# Mutating an antibody Fv against an ArnR1-like winged helix protein

A phenylalanine on one of the target's helices marks this site, meeting both chains of the starting antibody. The target is an ArnR1-like winged helix-turn-helix domain-containing protein from a Candidatus Bathyarchaeota archaeon. All structures and binding effects here are computed rather than measured.

Target sequence: MSIEEPIMDAISRILSKLADGLDEDTVSSDNDSSKFIPILLRLGLLEIRRVGGRNVYVTSVRGKVLLEEYGSFKKSFSNIG

Starting Fv: VH: EVQLVESGGGLIQPGGSLRLSCAASGLTSSKNVMSWVRQAPGKGLEWVSVIFSIQLPFYADSVKGRFTISRDNSKNTLYLQMNSLRAEDTAVYYCARFPPGDLSWGQGTLVTVSS VL: DIQMTQSPSSLSASVGDRVTITCQASQDISDELNWYQQKPGKAPKLLIYDADKLKTGVPSRFSGSGSGTDFTFTISSLQPEDIATYYCQQTYSILLTFGQGTRLEIK

Backbone model:
């Protein structure tokens, strides 16, 4: 499985947003996040945790590694405030 | 000091297959981006493929569907499986290890695709 | 793919001359462009990264500038050891593409 380069910026932004976890309702209401969730789960870049009867999406260890490698590779992400 | 050594090149007929290997030596981390870059005789450099430490690969359009990049992080080894080889794939293939830190290159391995 | 067009394809200059090589990207790549030196029979060597940042250990006569689509590589005073082919490379896209190269010779 490979990811097309044009979507890597979106994936990186989503993985950053989910670094501390967001509940399912918050993720579902965000069009960018919701359309990438299935592929990010399949790639092991996100995890689902059950917290107090709610699903929480959080960036996995693999996802954090990708963020670090992509960030050092694409300096412009570290400059976006 | 990190050293990269490519192997597996040779002479092959069109339509054939080859598997290239790149062994990394020295004290290295597996958390890096590795890639294959090729240079046809008398021509410029062409990026072929990259792979992240999490096994996420990307390919140049010219090799998609024919080449497969992979890596064994426990052995610090990068691979390129090349299938359905064409004359235009003739090149020196370099292994490269991408930042953070210094970009490292191997010395290359020659692949010649000729009838 | 992002296409990189280098100019000139080759050039000859004398020791001490100022040498300028340009690279044009097919789309805006911000400052994400590297410059490499390749001598015959050797692997490429990184000189400049992120358009204008000199890699540690590279002589200060080498410099780069530009952003967006137009980039310039300069050798302020050409030395005999600078005979090589020079390549630009965009790093904006994960599908890293190189310019076609500029062969530099000493008159």
């Amino acid at each position: 499985m490979s990811i097309e380069e044009p979507i890597m910026d979106a994936i990186s932004r989503i993985l950053s947003k989910l670094a501390d976890g967001l509940d399912e309702d918050t993720v579902s209401s965000d069009n960018d996040s919701s359309k990438f969730i299935p592929i990010l789960l399949r790639l092991g870049l996100l995890e689902i945790r059950r917290v107090g009867g709610r699903n929480v999406y959080v960036t996995s260890v693999r996802g954090k590694v990708l963020l670090e490698e992509y960030g050092s590779f694409k300096k412009s992400f570290s400059n976006i405030g | 000091e990190v050293q990269l050594v490519e192997s597996g090149g040779g002479l092959i007929q069109p339509g054939g297959s080859l598997r290239l290997s790149c062994a990394a030596s020295g004290l290295t981390s597996s958390k890096n981006v590795m890639s294959w870059v090729r240079q046809a005789p008398g021509k410029g450099l062409e990026w072929v493929s990259v792979i992240f430490s999490i096994q996420l690969p990307f390919y140049a359009d010219s090799v998609k569907g024919r080449f497969t990049i992979s890596r064994d992080n426990s052995k610090n080894t990068l691979y390129l499986q090349m299938n359905s080889l064409r004359a235009e794939d003739t090149a020196v293939y370099y292994c490269a290890r991408f930042p953070p830190g210094d970009l490292s290159w191997g010395q290359g391995t020659l692949v010649t695709v000729s009838s | 793919d992002i296409q990189m067009t280098q100019s000139p394809s080759s050039l000859s200059a004398s020791v001490g001359d100022r040498v300028t090589i340009t690279c044009q990207a097919s789309q805006d790549i911000s400052d994400e462009l590297n410059w490499y030196q390749q001598k015959p029979g050797k692997a490429p060597k990184l000189l400049i990264y992120d358009a204008d940042k000199l890699k540690t250990g590279v002589p200060s006569r080498f410099s780069g500038s530009g952003s967006g689509t137009d980039f310039t590589f300069t050798i302020s005073s050409l030395q005999p050891e600078d005979i090589a082919t020079y390549y630009c490379q965009q790093t904006y896209s994960i599908l890293l593409t190189f310019g076609q190269g500029t062969r530099l010779e000493i008159k």

Numbering is sequential along each chain. Antibody residues carry HC (heavy chain) or LC (light chain), and unprefixed residues belong to the target. Initially, CDR-H2 lies along the helix from R62 to Y70, while CDR-H3 and CDR-L3 meet that phenylalanine, F73.

## HC P57F and LC S93R

With HC P57F in CDR-H2 and LC S93R in CDR-L3, predicted affinity is lower than at the start. HC P57 only grazes M1, and LC S93 rests against E5. An arginine near a glutamate looks attractive, but the mutant cannot be placed reliably, so contacts do not explain the loss.

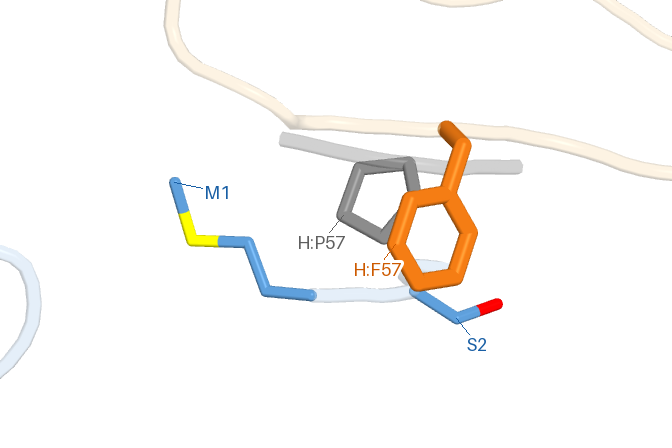
HC P57F near M1 and S2, with the old side chain gray, the new one orange and target residues blue. Only one of the repeated predictions is pictured each time, with dashes for its possible hydrogen bonds; the description keeps to bonds found in a majority of the models.

## HC F52R and HC F98L

Combining HC F52R and HC F98L makes the modelled interaction much weaker, so the starting design remains the current lead. HC F52 in CDR-H2 lies against L66, E69 and Y70, and HC F98 in CDR-H3 against F73. The mutant's position is uncertain, but losing both rings and putting a charge on a largely nonpolar patch could be costly.

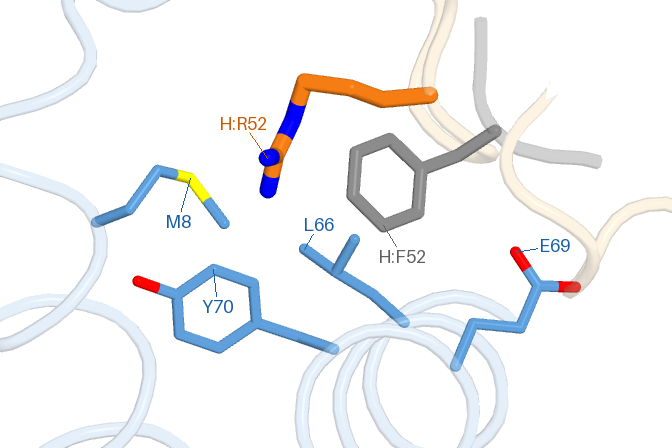
HC F52R, overlaid on the earlier pose, with M8, L66, E69 and Y70.

## HC F98Y and LC E32Y

HC F98Y with LC E32Y gives higher predicted affinity, and this mutant becomes the current lead. The ring at HC 98 switches from F73 to F77, while LC Y32 in CDR-L1 keeps the contact with K74. HC P99 also gains F77, LC Y49 reaches S78 and LC L95 meets E5. Better coverage of the helix end may explain the gain, though neither mutation is isolated.

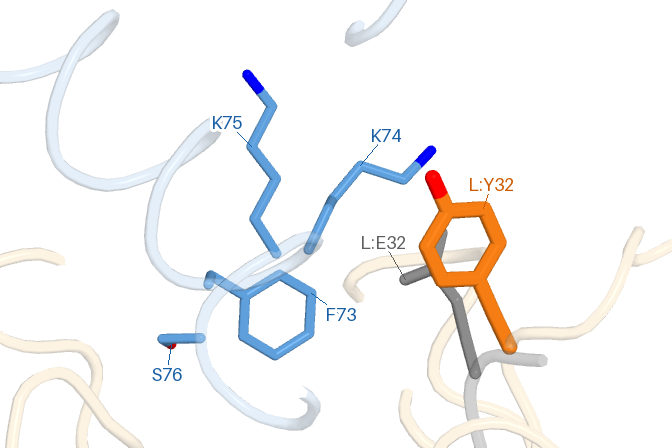
LC E32Y beside F73, K74, K75 and S76.

## HC P99A

HC P99A in CDR-H3 leaves predicted affinity about the same and is not kept. Proline contacts S76, F77 and I80, whereas alanine just brushes S72 and S76. A new backbone hydrogen bond from HC G101 to S76 and a salt bridge from LC D31 to K75 may offset the lost packing.

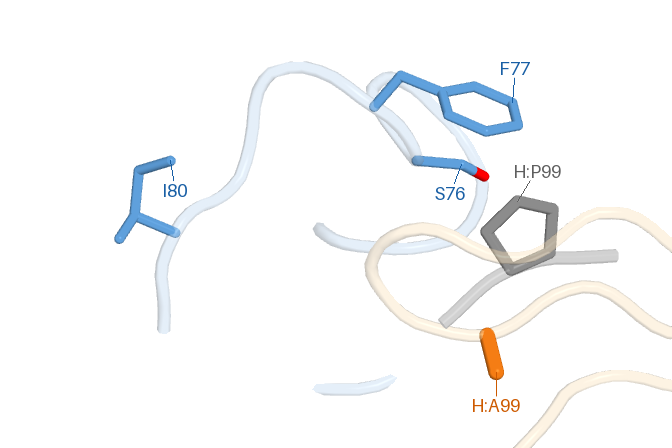
HC P99A with S76, F77 and I80.

## LC Y49I and LC I94L

The modelled interaction is essentially unchanged by LC Y49I plus LC I94L, and the current lead stands. The framework tyrosine touches F77, S78 and I80 and hydrogen-bonds to the I80 backbone, while its replacement merely skims S76. In CDR-L3, LC L94 keeps E5 and F73 and adds Y70. The effects may cancel, or both may be small.

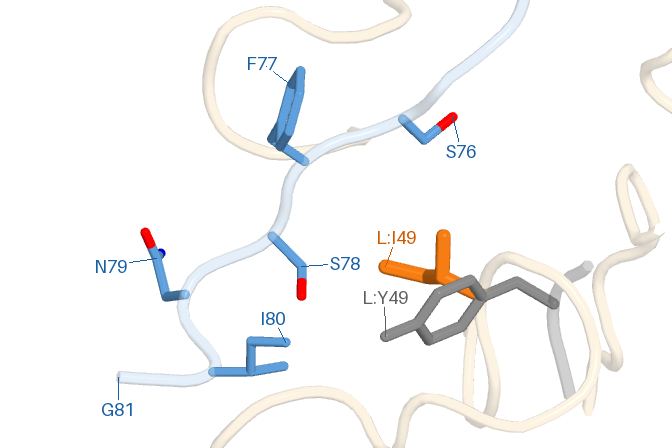
LC Y49I beside the target stretch from S76 to G81.

## HC Y98H

HC Y98H makes little difference to predicted affinity, so tyrosine stays. The antibody shifts, and histidine sits against F73 where tyrosine meets F77. A smaller, more polar ring apparently serves about as well here.

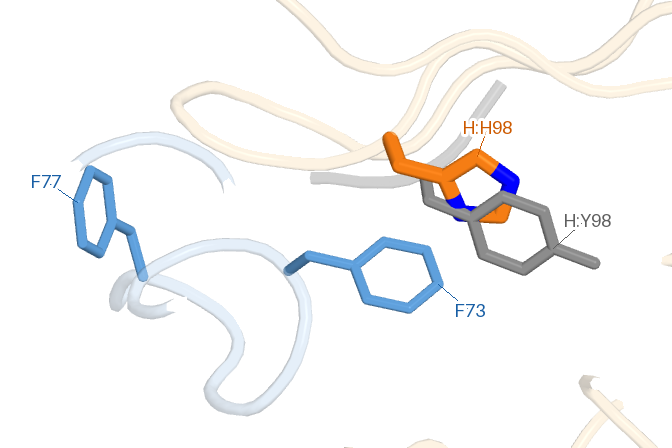
HC Y98H with F73 and F77.

## HC F52E and LC D50N

For HC F52E with LC D50N, predicted affinity is far lower. The pair replaces the ring lying on L66, E69 and Y70, along with a CDR-L2 aspartate that touches F77 and hydrogen-bonds to the S78 backbone. No dependable structure emerges. A carboxylate beside E69 would plausibly be repelled, but the LC mutation may contribute too.

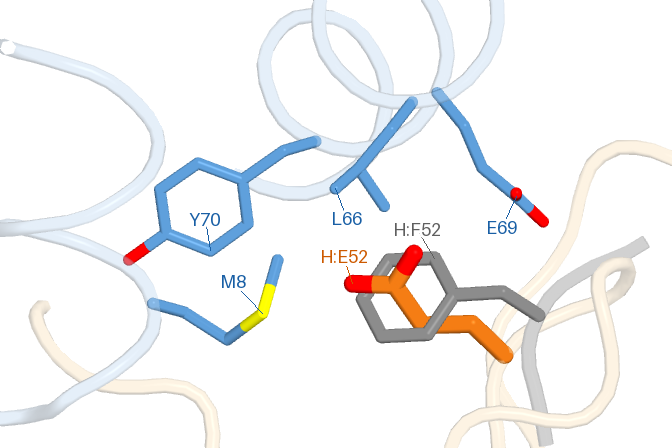
HC F52E among M8, L66, E69 and Y70.

## LC I94V and LC L96Y

When CDR-L3 takes LC I94V and LC L96Y, the modelled interaction gets weaker. Valine holds F73 and trades E5 for Y70, while tyrosine keeps leucine's contact with F73 and adds a hydrogen bond to its backbone. These contacts look reasonable and do not explain the decline.

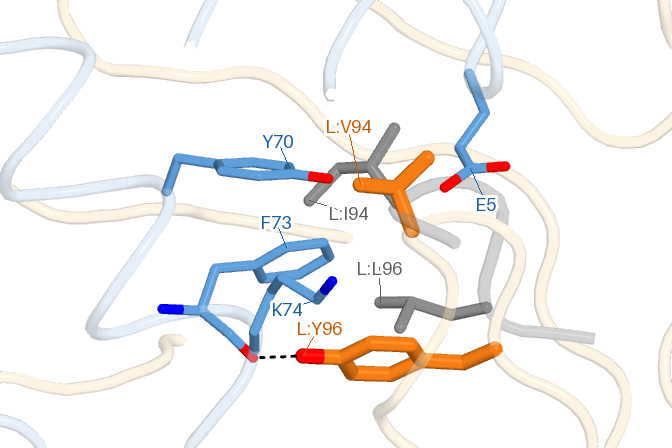
LC I94V and LC L96Y with E5, Y70, F73 and K74.

## HC Y98V

HC Y98V lowers predicted affinity. Valine touches F73 instead of F77, and HC P99 loses F77 as well. Since histidine makes the same switch without a penalty, the likely issue is shape: a flat ring seems to fill this space better than a short, branched side chain.

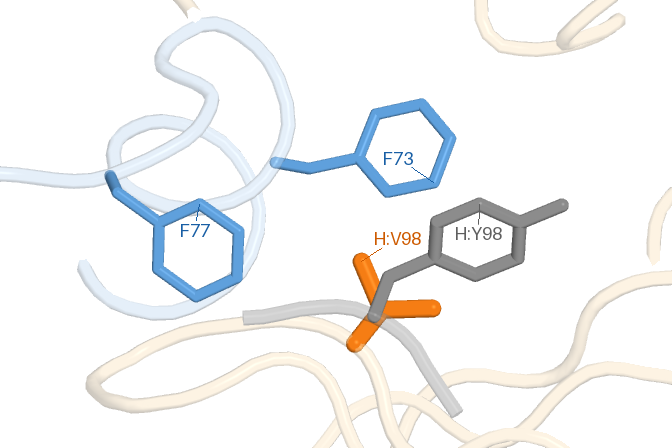
HC Y98V next to F73 and F77.

## HC K31R and LC N34L

With HC K31R and LC N34L, the modelled interaction gets much stronger, and both join the current lead. In CDR-H1, lysine hardly reaches E69, whereas arginine lies against V65 and forms a salt bridge with E68. In CDR-L1, leucine turns asparagine's glancing contact with F77 into nonpolar packing.

CDR-H2 also resettles, bringing HC F52 onto M8, HC L56 onto L43 and HC F58 from I3 to I7. Both mutations make chemical sense, and their shares cannot be separated.

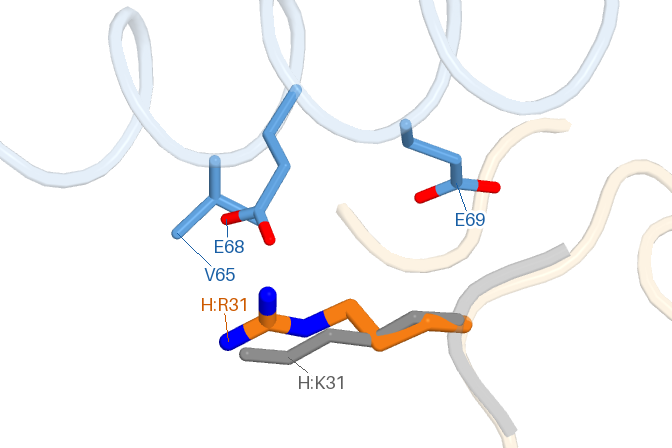
HC K31R with V65, E68 and E69.

## HC Y98G and HC P99A

HC Y98G together with HC P99A sends predicted affinity far lower. In the current lead, HC Y98 rests on F73 and HC P99 on S76 and F77. Glycine makes no lasting contact, alanine only grazes S76, and the antibody shifts, losing CDR-H2 contacts with I7, M8 and L43. HC P99A alone is neutral in an earlier background, which makes the missing ring the likelier cause.

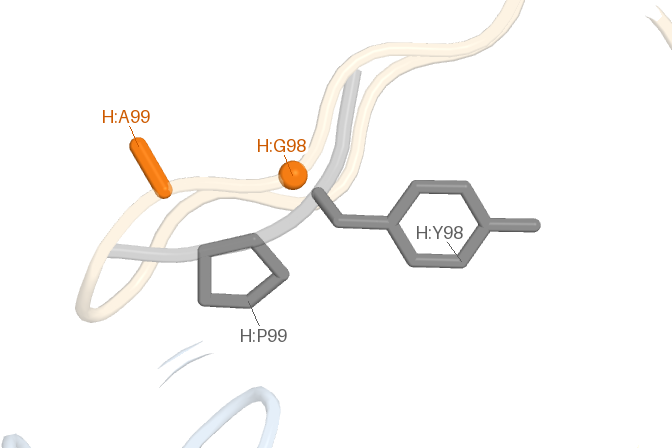
HC Y98G and HC P99A, with the old binder overlaid on the new pose.

## LC K53D and LC I94Y

The mutant carrying LC K53D and LC I94Y has a much weaker modelled interaction. Neither residue at LC 53, in CDR-L2, holds a steady target contact. LC I94 fits among M8, Y70 and F73, but tyrosine retains only M8, and LC Y92 loses P6 and its backbone hydrogen bond to K74. The ring may be too bulky, although the charge reversal cannot be excluded.

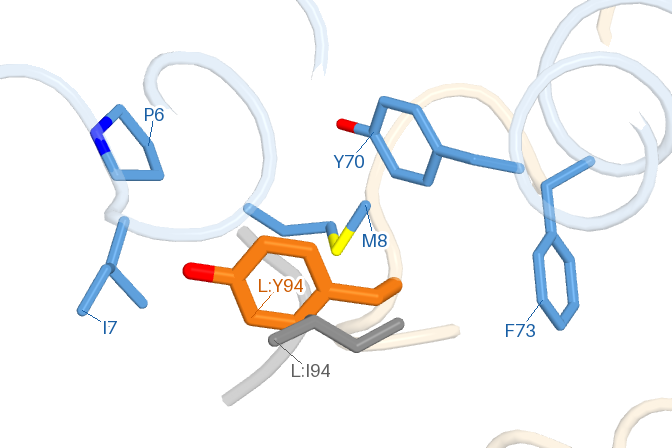
LC I94Y with P6, I7, M8, Y70 and F73.

## HC F52L

After HC F52L alone, predicted affinity is lower. Phenylalanine spans M8, L66, E69 and Y70, while leucine keeps only E69, and neighbouring CDR-H2 contacts rearrange. Hydrophobicity alone seems insufficient, as the patch appears to need the ring's breadth.

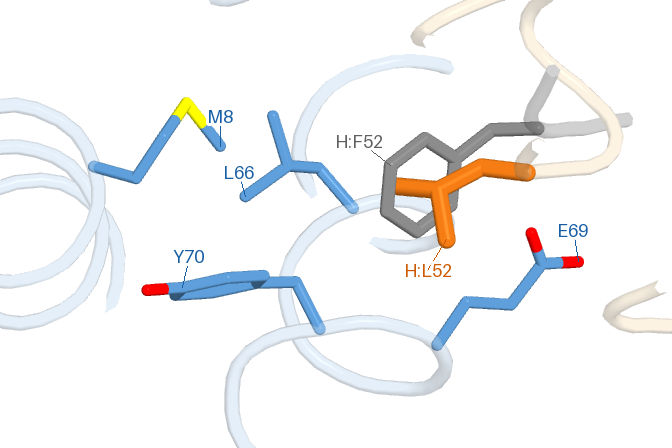
HC F52L against M8, L66, E69 and Y70.

## LC L96F

LC L96F makes the modelled interaction far weaker. Phenylalanine settles against F73, which leucine scarcely touches in the current lead. However, HC V33 loses F73, HC F52 loses M8 and HC L56 loses L43. A ring here may disturb the heavy chain's fit, which would also agree with the earlier mutant containing LC L96Y.

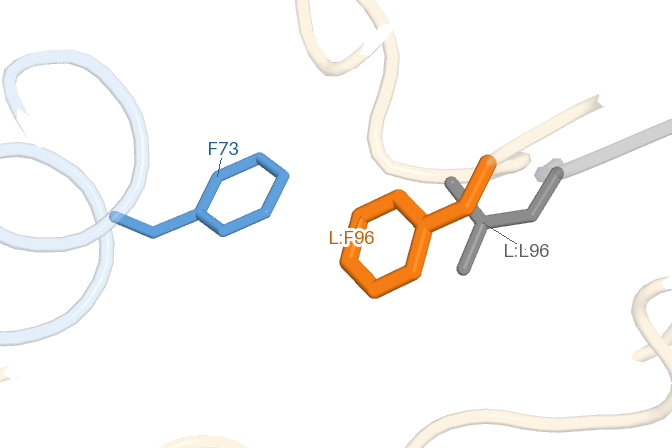
LC L96F beside F73.

## HC L56Y and LC Y32D

Pairing HC L56Y with LC Y32D gives much lower predicted affinity. In CDR-H2, the new tyrosine keeps L43 but leaves L66 for S2 and I3, hydrogen-bonding to the I3 backbone. LC D32 hardly meets K74 despite its opposite charge, whereas LC Y32 lies against it. Lost packing at either position could outweigh the new contacts.

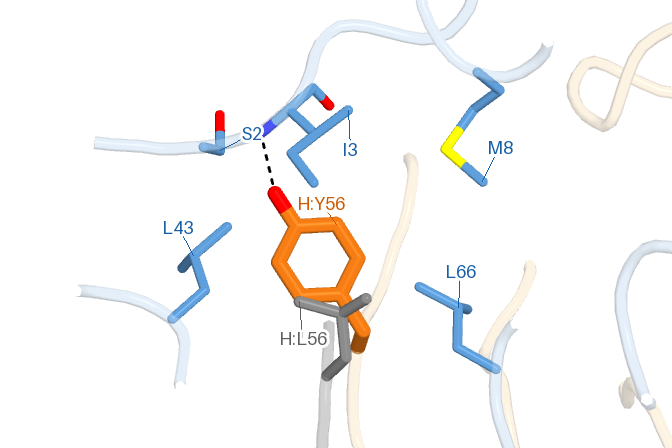
HC L56Y with S2, I3, M8, L43 and L66.

## LC D50G

With LC D50G, predicted affinity is higher, and the mutation enters the current lead. The aspartate by now only brushes F77, while glycine makes a backbone hydrogen bond to N79. LC T91 gains another to K74. Removing a little-used charged side chain probably lets the target's C-terminal loop approach CDR-L2.

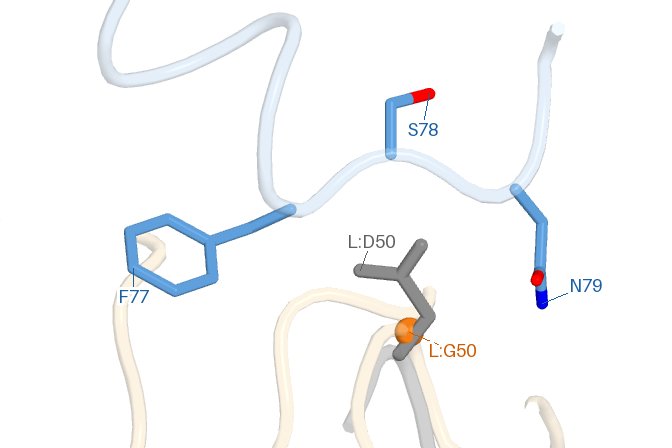
LC D50G near F77, S78 and N79.

## HC I54F and HC P99A

On adding HC I54F and HC P99A, the modelled interaction gets much weaker. HC I54 in CDR-H2 contacts R62, V65 and L66, with a backbone hydrogen bond to R62. Phenylalanine loses that bond and L66, alanine gives up F77, and the antibody shifts. Poor fit of the ring is a reasonable suspect, though HC P99A is untested alone in this background.

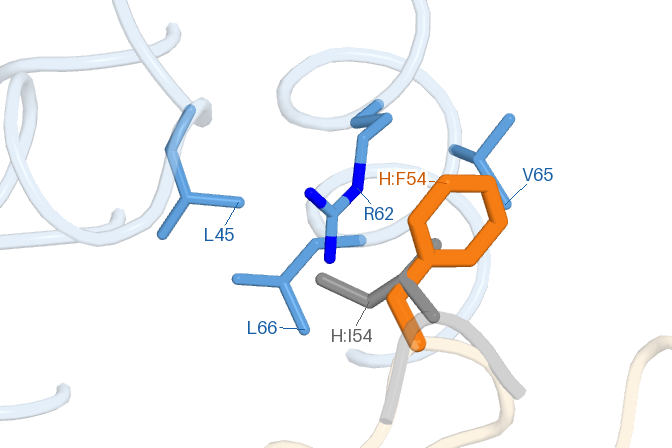
HC I54F with L45, R62, V65 and L66.

## HC I54K and LC Y92Q

HC I54K plus LC Y92Q leaves predicted affinity far lower. Lysine keeps only V65, and its charge may sit badly near R62. In CDR-L3, glutamine loses P6 and makes its backbone hydrogen bond to Y70 instead of K74. The backbone bonds from HC V33 to E69 and LC T91 to K74 also disappear, so either mutation could be responsible.

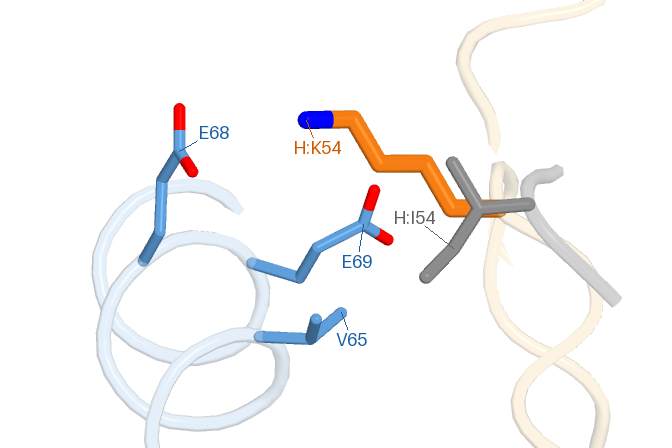
HC I54K, with the old binder overlaid on the new pose, near V65, E68 and E69.

## The final design and what the target wants

The best design carries HC K31R, HC F98Y, LC E32Y, LC N34L and LC D50G. Its interface is confidently modelled, and its predicted affinity is much higher than the starting design's.

Final Fv: VH: EVQLVESGGGLIQPGGSLRLSCAASGLTSSRNVMSWVRQAPGKGLEWVSVIFSIQLPFYADSVKGRFTISRDNSKNTLYLQMNSLRAEDTAVYYCARYPPGDLSWGQGTLVTVSS VL: DIQMTQSPSSLSASVGDRVTITCQASQDISDYLLWYQQKPGKAPKLLIYGADKLKTGVPSRFSGSGSGTDFTFTISSLQPEDIATYYCQQTYSILLTFGQGTRLEIK

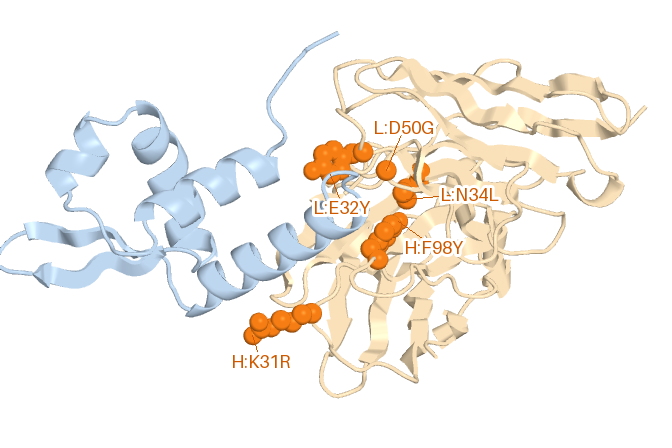
The final complex, with the target pale blue, the binder pale orange and side chains that differ from the start as orange spheres.

The predictions favor close nonpolar packing along the helix from R62 to F77. Single mutations support phenylalanine at HC 52, over M8, L66 and Y70, and a ring such as tyrosine or histidine at HC 98, beside F73 and F77. They also favor glycine at LC 50, where the backbone meets N79.

Paired mutations support arginine at HC 31 for E68, leucine at LC 34 for F77 and tyrosine at LC 32 for K74, with individual credit unresolved. HC 99 and LC 49 appear more tolerant, at least in an earlier lead.

The predictions disfavor a ring at LC 96, a small side chain at HC 98 and, on paired evidence only, charge at HC 52 or HC 54 and aromatics at HC 54, HC 56 or LC 94. Leucine or isoleucine, as in the final design, is the safer choice at LC 96 and those last three positions, since a larger side chain can cost more packing than it adds.